Researcher: The target is the putative N-acetyltransferase YjaB: MIKKFDKSKLDDVMAIWLETNINAHSFTPKEYWIDNFDMVKQMLPSADIYVYEESNIIKGFIGVVEQHYIAGLFVKEEYQKEGIGQKLIDYCKSRYPYLILDVFTKNKRAVNFYYNNGFIVVDERIHGDTKEMEYTMSFGKK

The starting design is an 83-residue minibinder: SAFAKLIALVWRGNGGKVSFREAIRAATAAFEELKEETRGARLSPDLRRRVRYFERRIRERTLRTNEDLIELFEVLAELHEAR

Here is the predicted structure of the unmutated complex.
């Protein structure tokens, strides 16, 4: 079931963030994620966090800033392919009339996920000095 | 907003490729945007002092550590609430 984040579950949510990034980015030293852990933890109160919980296990979460901006969506690796990401995004679609996010164009899996969930590309830009391309994708009506 | 984009950038980390310099640029963009959006707002004396402190640190390019970013983010969050 999906529910709003309870701050007593902060460490559970942070563990998901850490584990999913270490596992998904095997060529990035795990120290990168460990070193940014406190910064990410500091940012969580600035977002509406919704968790997917089953049998007292938090399996994934989504963060929404400013009632429309999806800052992140994270699902534990062992529970990926169970449609949890889909359920989290569907929950947000039902609660917010308009959703928007930025995603690097090279992250084709994420781009395809949001595209398959009714998001459309509404802008594209070069990010910083790295020349990394980003899409802005949106769902719904302002 | 630049504030929301900063959060997303740090949370997703571009697969581990977000450098400290890139994070500082995103935080600076959020800082400038939030300063403009709170122009004329009544800020506490402490918040005004920390805004001026980080204006100087950014101008002088002296932000060097993750702790600097965490402290700057506290100011960003307070400005965001003051909008």
């Amino acid at each position: 079931m999906i529910k709003k984040f309870d701050k007593s579950k902060l460490d559970d949510v942070m563990a998901i963030w850490l584990e999913t990034n270490i596992n998904a980015h095997s060529f990035t030293p795990k120290e990168y994620w460990i070193d940014n852990f406190d910064m990410v933890k500091q940012m969580l109160p600035s977002a509406d966090i919704y968790v997917y919980e089953e049998s007292n296990i938090i399996k994934g979460f989504i963060g929404v800033v400013e009632q429309h901006y999806i800052a992140g969506l994270f699902v534990k690796e062992e529970y990926q392919k169970e449609g949890i990401g889909q359920k989290l995004i569907d929950y947000c679609k039902s609660r917010y009339p308009y959703l928007i996010l930025d995603v690097f164009t090279k992250n084709k899996r994420a781009v395809n996920f949001y595209y398959n969930n009714g998001f459309i590309v509404v802008d594209e830009r070069i990010h910083g000095d790295t020349k990394e391309m980003e899409y802005t994708m949106s769902f719904g009506k302002k | 907003s630049a504030f929301a984009k900063l959060i997303a950038l740090v949370w997703r980390g571009n697969g581990g490729k977000v450098s400290f310099r890139e994070a500082i640029r995103a935080a600076t963009a959020a800082f400038e945007e939030l300063k403009e959006e709170t122009r004329g707002a009544r800020l506490s004396p402490d918040l005004r002092r920390r805004v001026r402190y980080f204006e100087r640190r950014i101008r002088e390019r002296t932000l060097r550590t993750n702790e600097d970013l965490i402290e700057l983010f506290e100011v960003l969050a307070e400005l965001h609430e003051a909008r």

Where do they meet?

Modeller: The binder's first helix sets W11 into a hydrophobic pocket lined by target V40, M43, L44, I49, A71 and F74. The following loop reaches target T28, Y32 and F104, while helix 4 lays L69, I70 and F73 over the patch around target M39 and M43. Nothing here is measured in a lab: every structure and outcome is a computed prediction.

Researcher: Would N14R with K17R be worth keeping?

Modeller: Yes, predicted binding improves, and this variant becomes the incumbent. In the binder's loop, N14 rests against target F104, whereas R14 hydrogen-bonds to target H127 and forms a salt bridge with target E134. Binder K17 sits near the like-charged target K106, while R17 lies against target Y32 and bonds through its backbone to target T28. Better charge matching may explain the gain, though neither substitution is isolated.

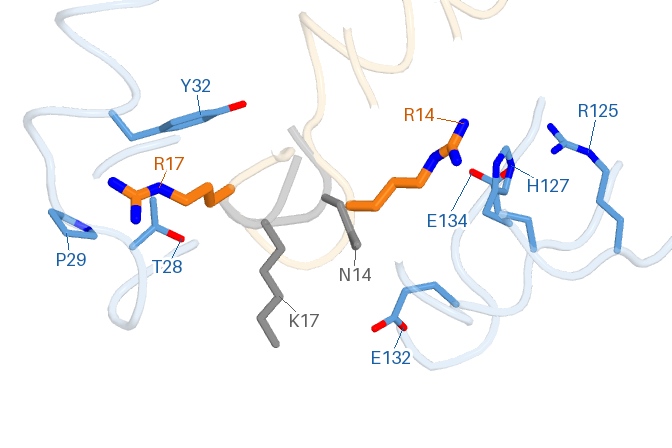
N14R and K17R beside target T28, Y32, H127 and E134, with old side chains gray, new ones orange and target residues blue. In every panel, a dashed line is a polar contact in that particular model; the text follows the consensus of the predictions, so the two can differ.

Researcher: I only have budget for improvements. Does S1M, K5R and W11L qualify?

Modeller: It doesn't; predicted binding goes down. Binder M1 trades a hydrogen bond to target E66 for contact with target Y69 and I100, and binder R5 gains a salt bridge to target D102. The smaller L11, however, no longer reaches target V40, M43 or I49. An underfilled pocket probably outweighs the additions.

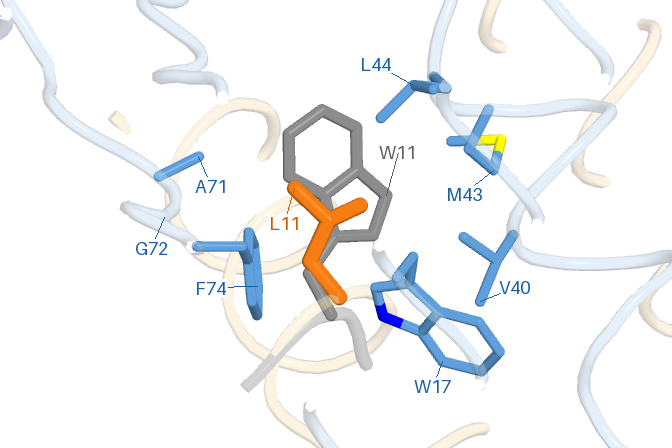
W11L among target V40, M43, L44 and F74.

Researcher: A colleague asks whether S1M, W11F and N66S binds more weakly or more strongly than the incumbent.

Modeller: Far more weakly, by prediction. Binder F11 keeps most pocket contacts but loses target I49. On helix 4, S66 gives up asparagine's hydrogen bond to the target D35 backbone, while binder M1 settles against target H68 and Y69. An aromatic ring alone may not replace tryptophan, but the cost could be shared.

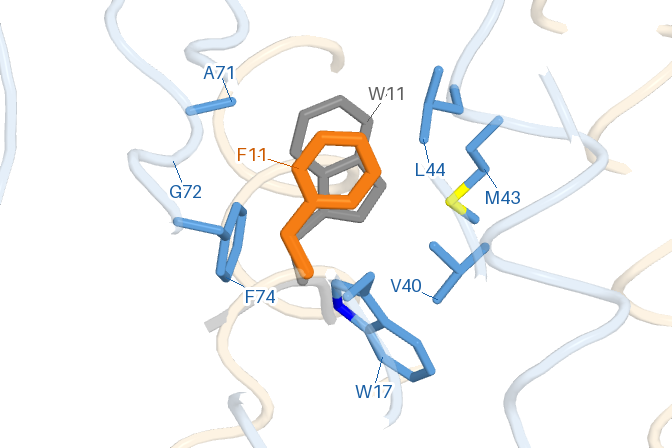
W11F among target V40, M43, L44 and F74.

Researcher: Quick check on A4R, R12M and F73D: gain, loss or wash?

Modeller: A large predicted loss. The variant cannot be placed reliably on the target, so its contacts are unknown. In the incumbent, A4 touches target V65 and Y69, R12 bonds to the backbone of target A71 and D102, and F73 covers target Q42 and M43. Putting charges at two nonpolar contact points is a plausible cause.

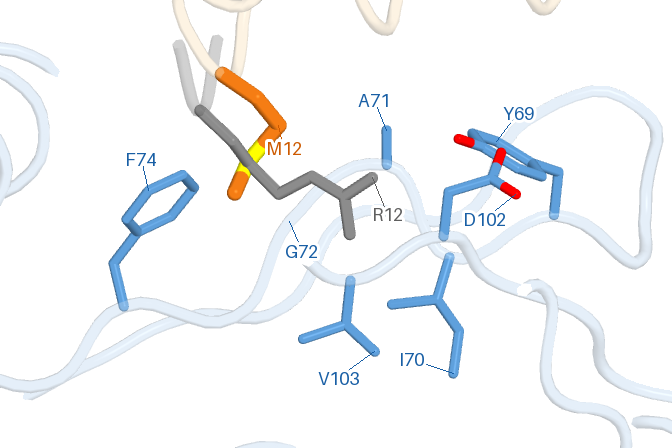
R12M with target A71, G72 and D102.

Researcher: Is R12F, R14Y and L69I an improvement or a regression?

Modeller: A regression, as modelled. Binder F12 adds contact with target F74 but cannot make arginine's hydrogen bonds to the target backbone. Binder Y14 replaces the salt bridge to target E134 with a hydrogen bond, and I69 still touches target M39. The lost charge pair may matter.

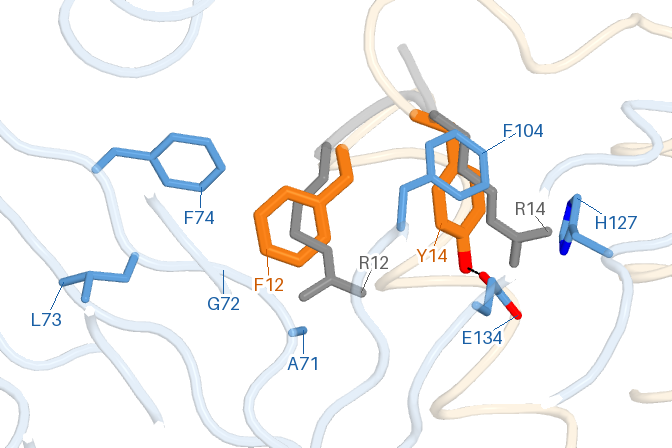
R12F and R14Y near target F74, F104, H127 and E134.

Researcher: Is G15R, R25E and N66S a favourable change?

Modeller: No, it is predicted to be unfavourable. Where the loop's G15 only grazes the target, R15 pairs with target E132 but also approaches the positive target K106. On helix 2, E25 turns a salt bridge with target D129 into a meeting of like charges, and binder S66 loses the bond to target D35. These costs seem to exceed the new pairing.

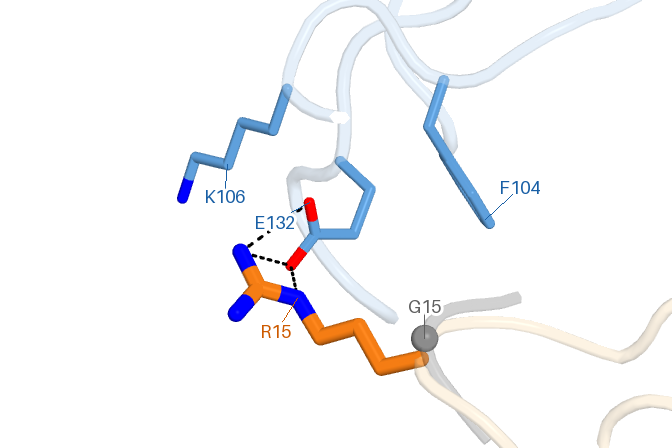
G15R near target F104, K106 and E132.

Researcher: Would A23L with R48Q be worth adopting?

Modeller: No, modelled binding declines. Neither original residue holds a steady contact with the target. On helix 2, L23 now reaches target M39, while Q48 on helix 3 stays clear. Binder W11 loses target M43 and binder R12 loses its bond to target A71, so the added bulk may disturb how helix 1 sits.

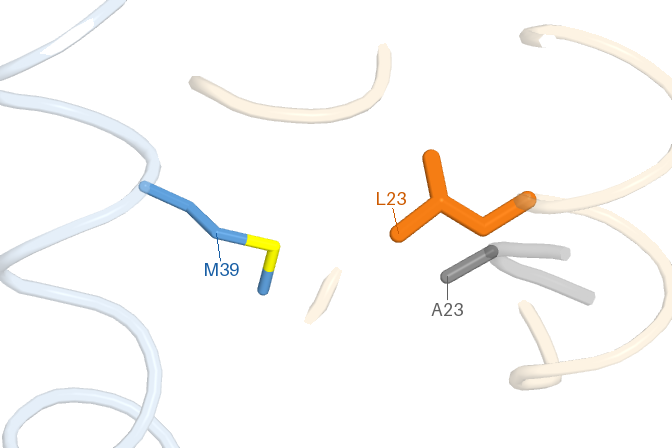
A23L beside target M39.

Researcher: Does K5E, R14F and I70V earn a place in my budget?

Modeller: It doesn't; expected binding falls sharply. Binder E5 turns a like-charge encounter with target R125 into a salt bridge, and V70 still meets target M39. But binder F14 leaves target H127 and E134 for target M39, while W11 loses target V40 and M43. The pose shifts, perhaps because the loop has lost its polar anchor.

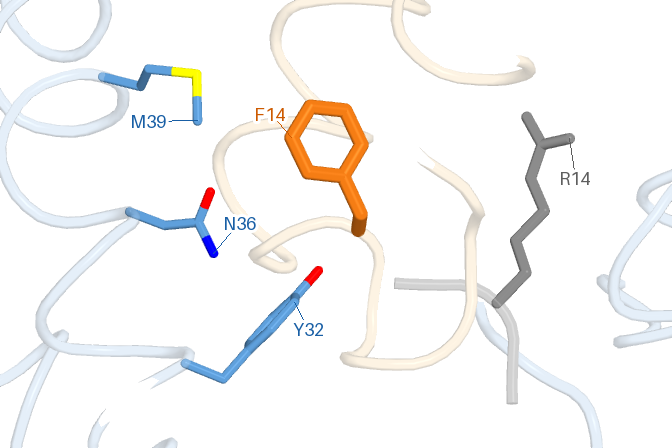
R14F near target Y32, N36 and M39, with the old binder laid onto the new pose.

Researcher: What should I tell my colleague about V10M, R12Y and V18M against the incumbent?

Modeller: Predicted binding is comparable, so the incumbent stays. Binder M10 touches target M39 and M43 as valine does, and M18 keeps the backbone bond to target Y32. Binder Y12 exchanges arginine's bonds for one to the target L73 backbone and leans on target F74, which may compensate.

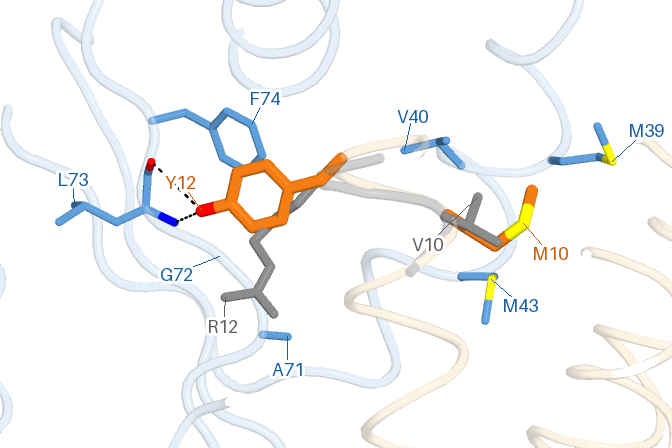
R12Y and V10M near target M39, M43, L73 and F74.

Researcher: R17E with E74R: gain, loss or wash?

Modeller: A computed loss. In the loop, E17 stays against target Y32 but drops the backbone bond to target T28. On helix 4, R74 engages target Q42 just as glutamate does. A less settled loop is possible, but the contacts don't show which charge reversal is responsible.

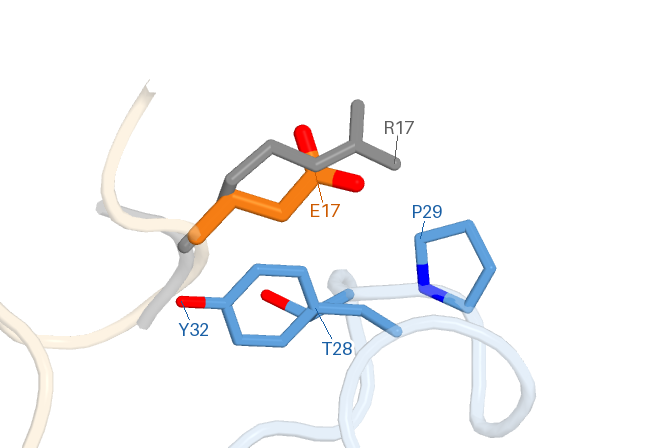
R17E beside target T28, P29 and Y32.

Researcher: Does W11L, R17K and E74R improve on the incumbent or regress?

Modeller: It regresses in the prediction. Binder L11 again misses target V40, M43 and I49. Binder K17 loses the bond to target T28 and only brushes target Y32, while R74 keeps target Q42. Both leucine variants fit the idea that the pocket needs a larger side chain.

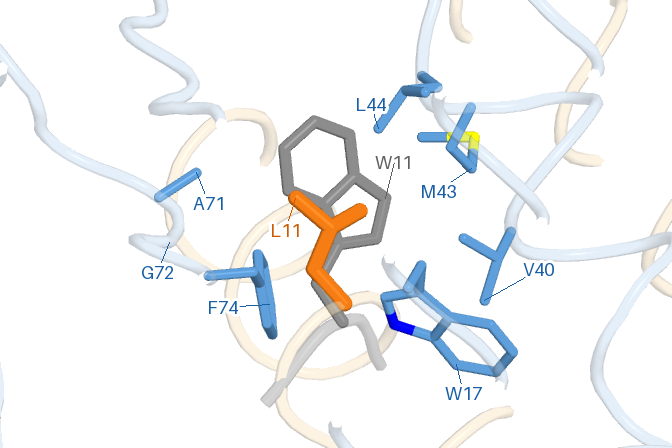
W11L with target W17, V40, M43 and F74.

Researcher: Could you say whether F20K, P45R and E81A is favourable?

Modeller: Yes, it is predicted to be favourable, and it becomes the incumbent. These positions, on binder helices 2, 3 and 4, make no steady target contact before or after, so direct contacts don't explain the gain. Elsewhere, binder W11 adds target A47 and G63. The substitutions make the binder more positive and remove a helical proline, so overall charge or folding might contribute.

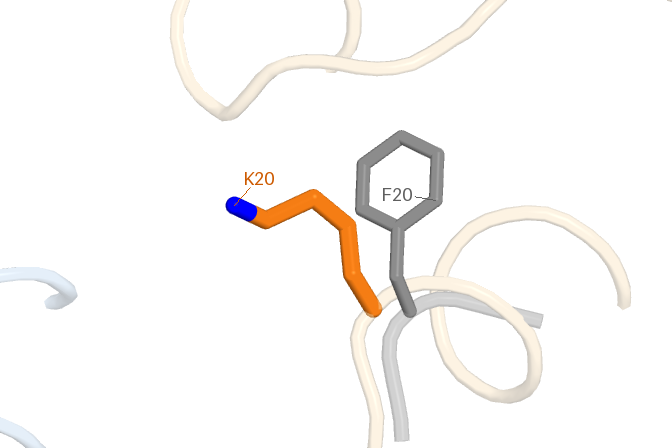
F20K, with no target residue close enough to draw.

Researcher: Would G15K with F73V be worth keeping on top of that?

Modeller: No, predicted binding declines steeply. Binder K15 loses glycine's backbone bond to target T28. Binder V73 keeps target M43 but trades target Q42 for M39. Glycine may permit a loop shape that lysine resists, and valine is smaller and less suited to a helix than phenylalanine; either could matter.

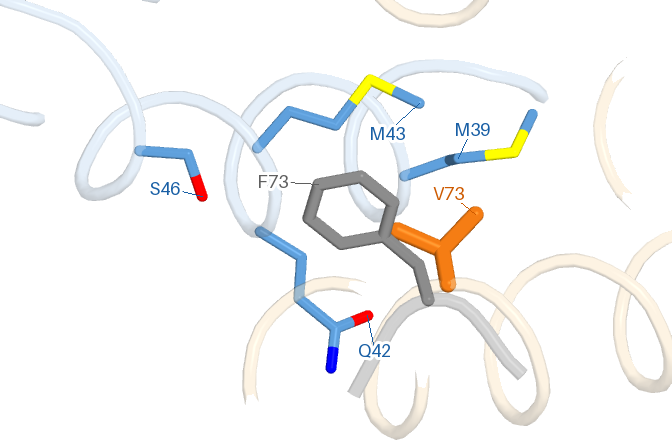
F73V near target M39, Q42 and M43.

Researcher: Does R12E with E74N qualify for the budget?

Modeller: It doesn't; computed binding is flat, and the incumbent stays. Binder E12 gives up the target D102 backbone for a hydrogen bond to target H25, while N74 still bonds to target Q42. Position 12 apparently tolerates even a charge reversal here, perhaps because another partner is within reach.

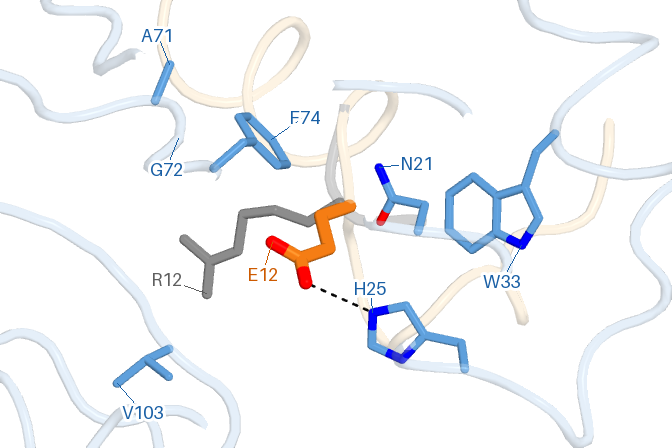
R12E near target N21, H25 and F74.

Researcher: My colleague also asks about R12K with F73Y. Weaker, stronger or comparable?

Modeller: Much weaker, as modelled. Binder K12 retains the bond to the target D102 backbone, while Y73 shifts from target Q42 toward M39, and binder W11 loses target M43. Since position 12 accepts more drastic substitutions, I suspect tyrosine's hydroxyl suits the methionine patch poorly, though no variant isolates it.

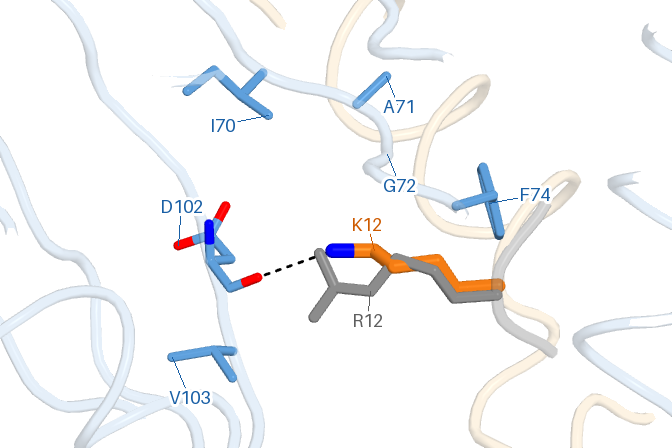
R12K near target A71, G72 and D102.

Researcher: Another check, on A8T, F73P and A77V: gain, loss or wash?

Modeller: A heavy loss in predicted binding. On helix 1, T8 keeps target Y69 but loses target A71. Binder P73 touches target M39 and M43, and V77 makes fuller contact with target S46. Proline probably distorts helix 4, and threonine may crowd a spot that fits alanine.

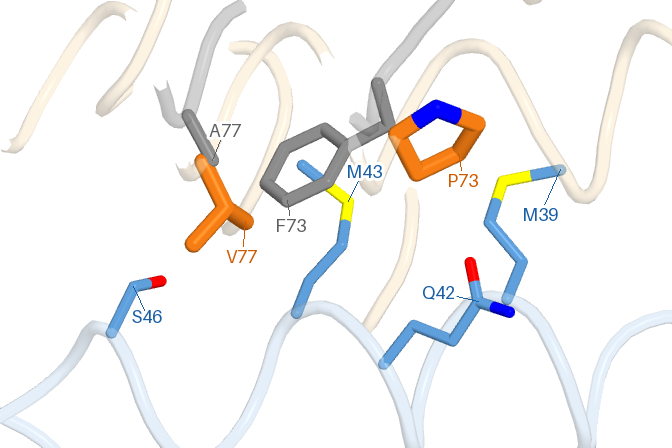
F73P and A77V near target M39, M43 and S46.

Researcher: Is S1F, K5E and R14E an improvement or a regression?

Modeller: A large predicted regression. Binder F1 loses serine's hydrogen bond to target E66, and E5 pairs with target R125 but leaves target Y69. The incumbent's R14 bonds to target H127 and pairs with target E132; E14 does neither and sits near the negative target E134. Repulsion there likely contributes.

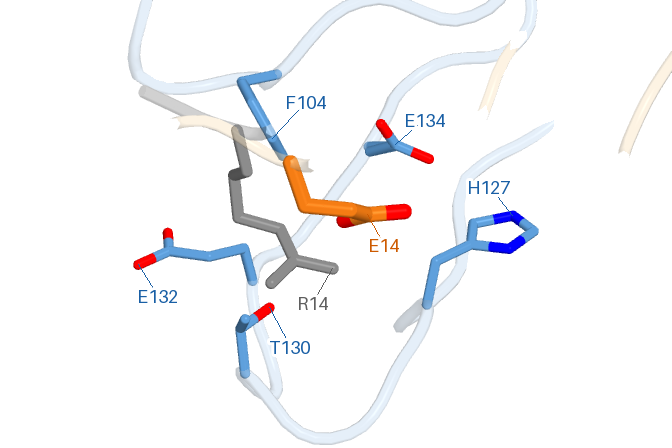
R14E near target F104, H127, E132 and E134.

Researcher: Is R14M with H80R favourable?

Modeller: No, the prediction is strongly unfavourable. On helix 4, R80 turns a hydrogen bond with target E66 into a salt bridge. Binder M14, however, leaves target F104, H127 and E132 for target Y32, N36 and M39. This resembles the shift with phenylalanine, suggesting that a nonpolar residue cannot hold the loop in place.

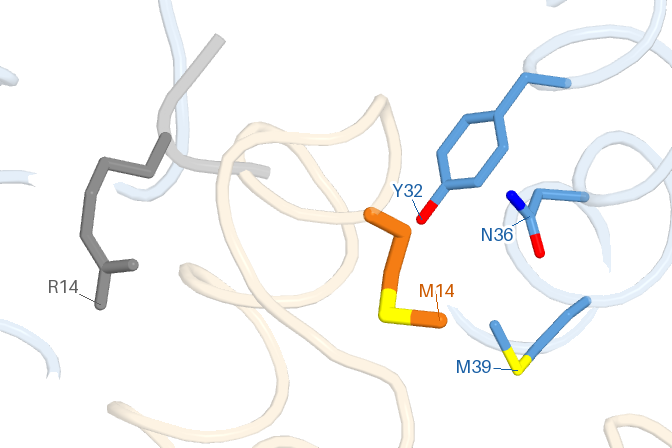
R14M near target Y32, N36 and M39, with the old binder laid onto the new pose.

Researcher: Which design is best overall?

Modeller: The one carrying N14R, K17R, F20K, P45R and E81A, predicted to bind far better than the start, with a confidently modelled interface: SAFAKLIALVWRGRGGRVSKREAIRAATAAFEELKEETRGARLSRDLRRRVRYFERRIRERTLRTNEDLIELFEVLAELHAAR

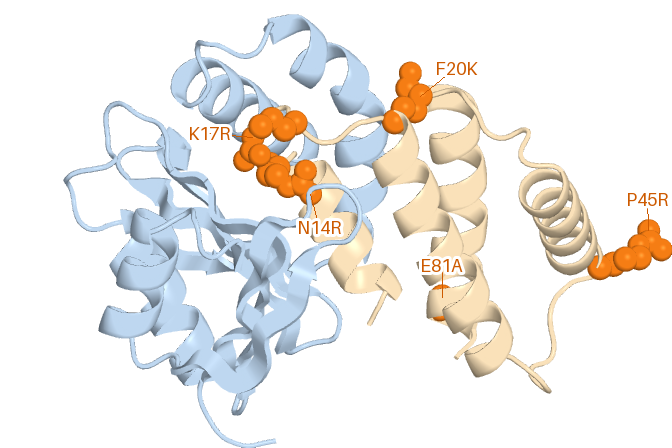
The final complex, with the target pale blue, the binder pale orange and side chains that differ from the start as orange spheres.

Researcher: What does this target want from a binder?

Modeller: The predictions favour tryptophan at binder position 11 to fill the hydrophobic pocket, arginine at 14 to meet target H127 and the nearby glutamates, and phenylalanine at 73 against target M43. Every variant replacing one of these fares worse, although each carries other substitutions, so their individual importance is inferred.

They also favour keeping the binder's small A4 and A8, its loop residues G15 and R17, R25 opposite target D129, and N66 bonded to target D35. Binder positions 10, 12, 18 and 74 accept some alternatives that preserve or replace their contacts. For predicted affinity, avoid shrinking binder residue 11, removing the positive charge at 14, or making even a conservative change at 73, and don't expect an extra salt bridge elsewhere to make up for it.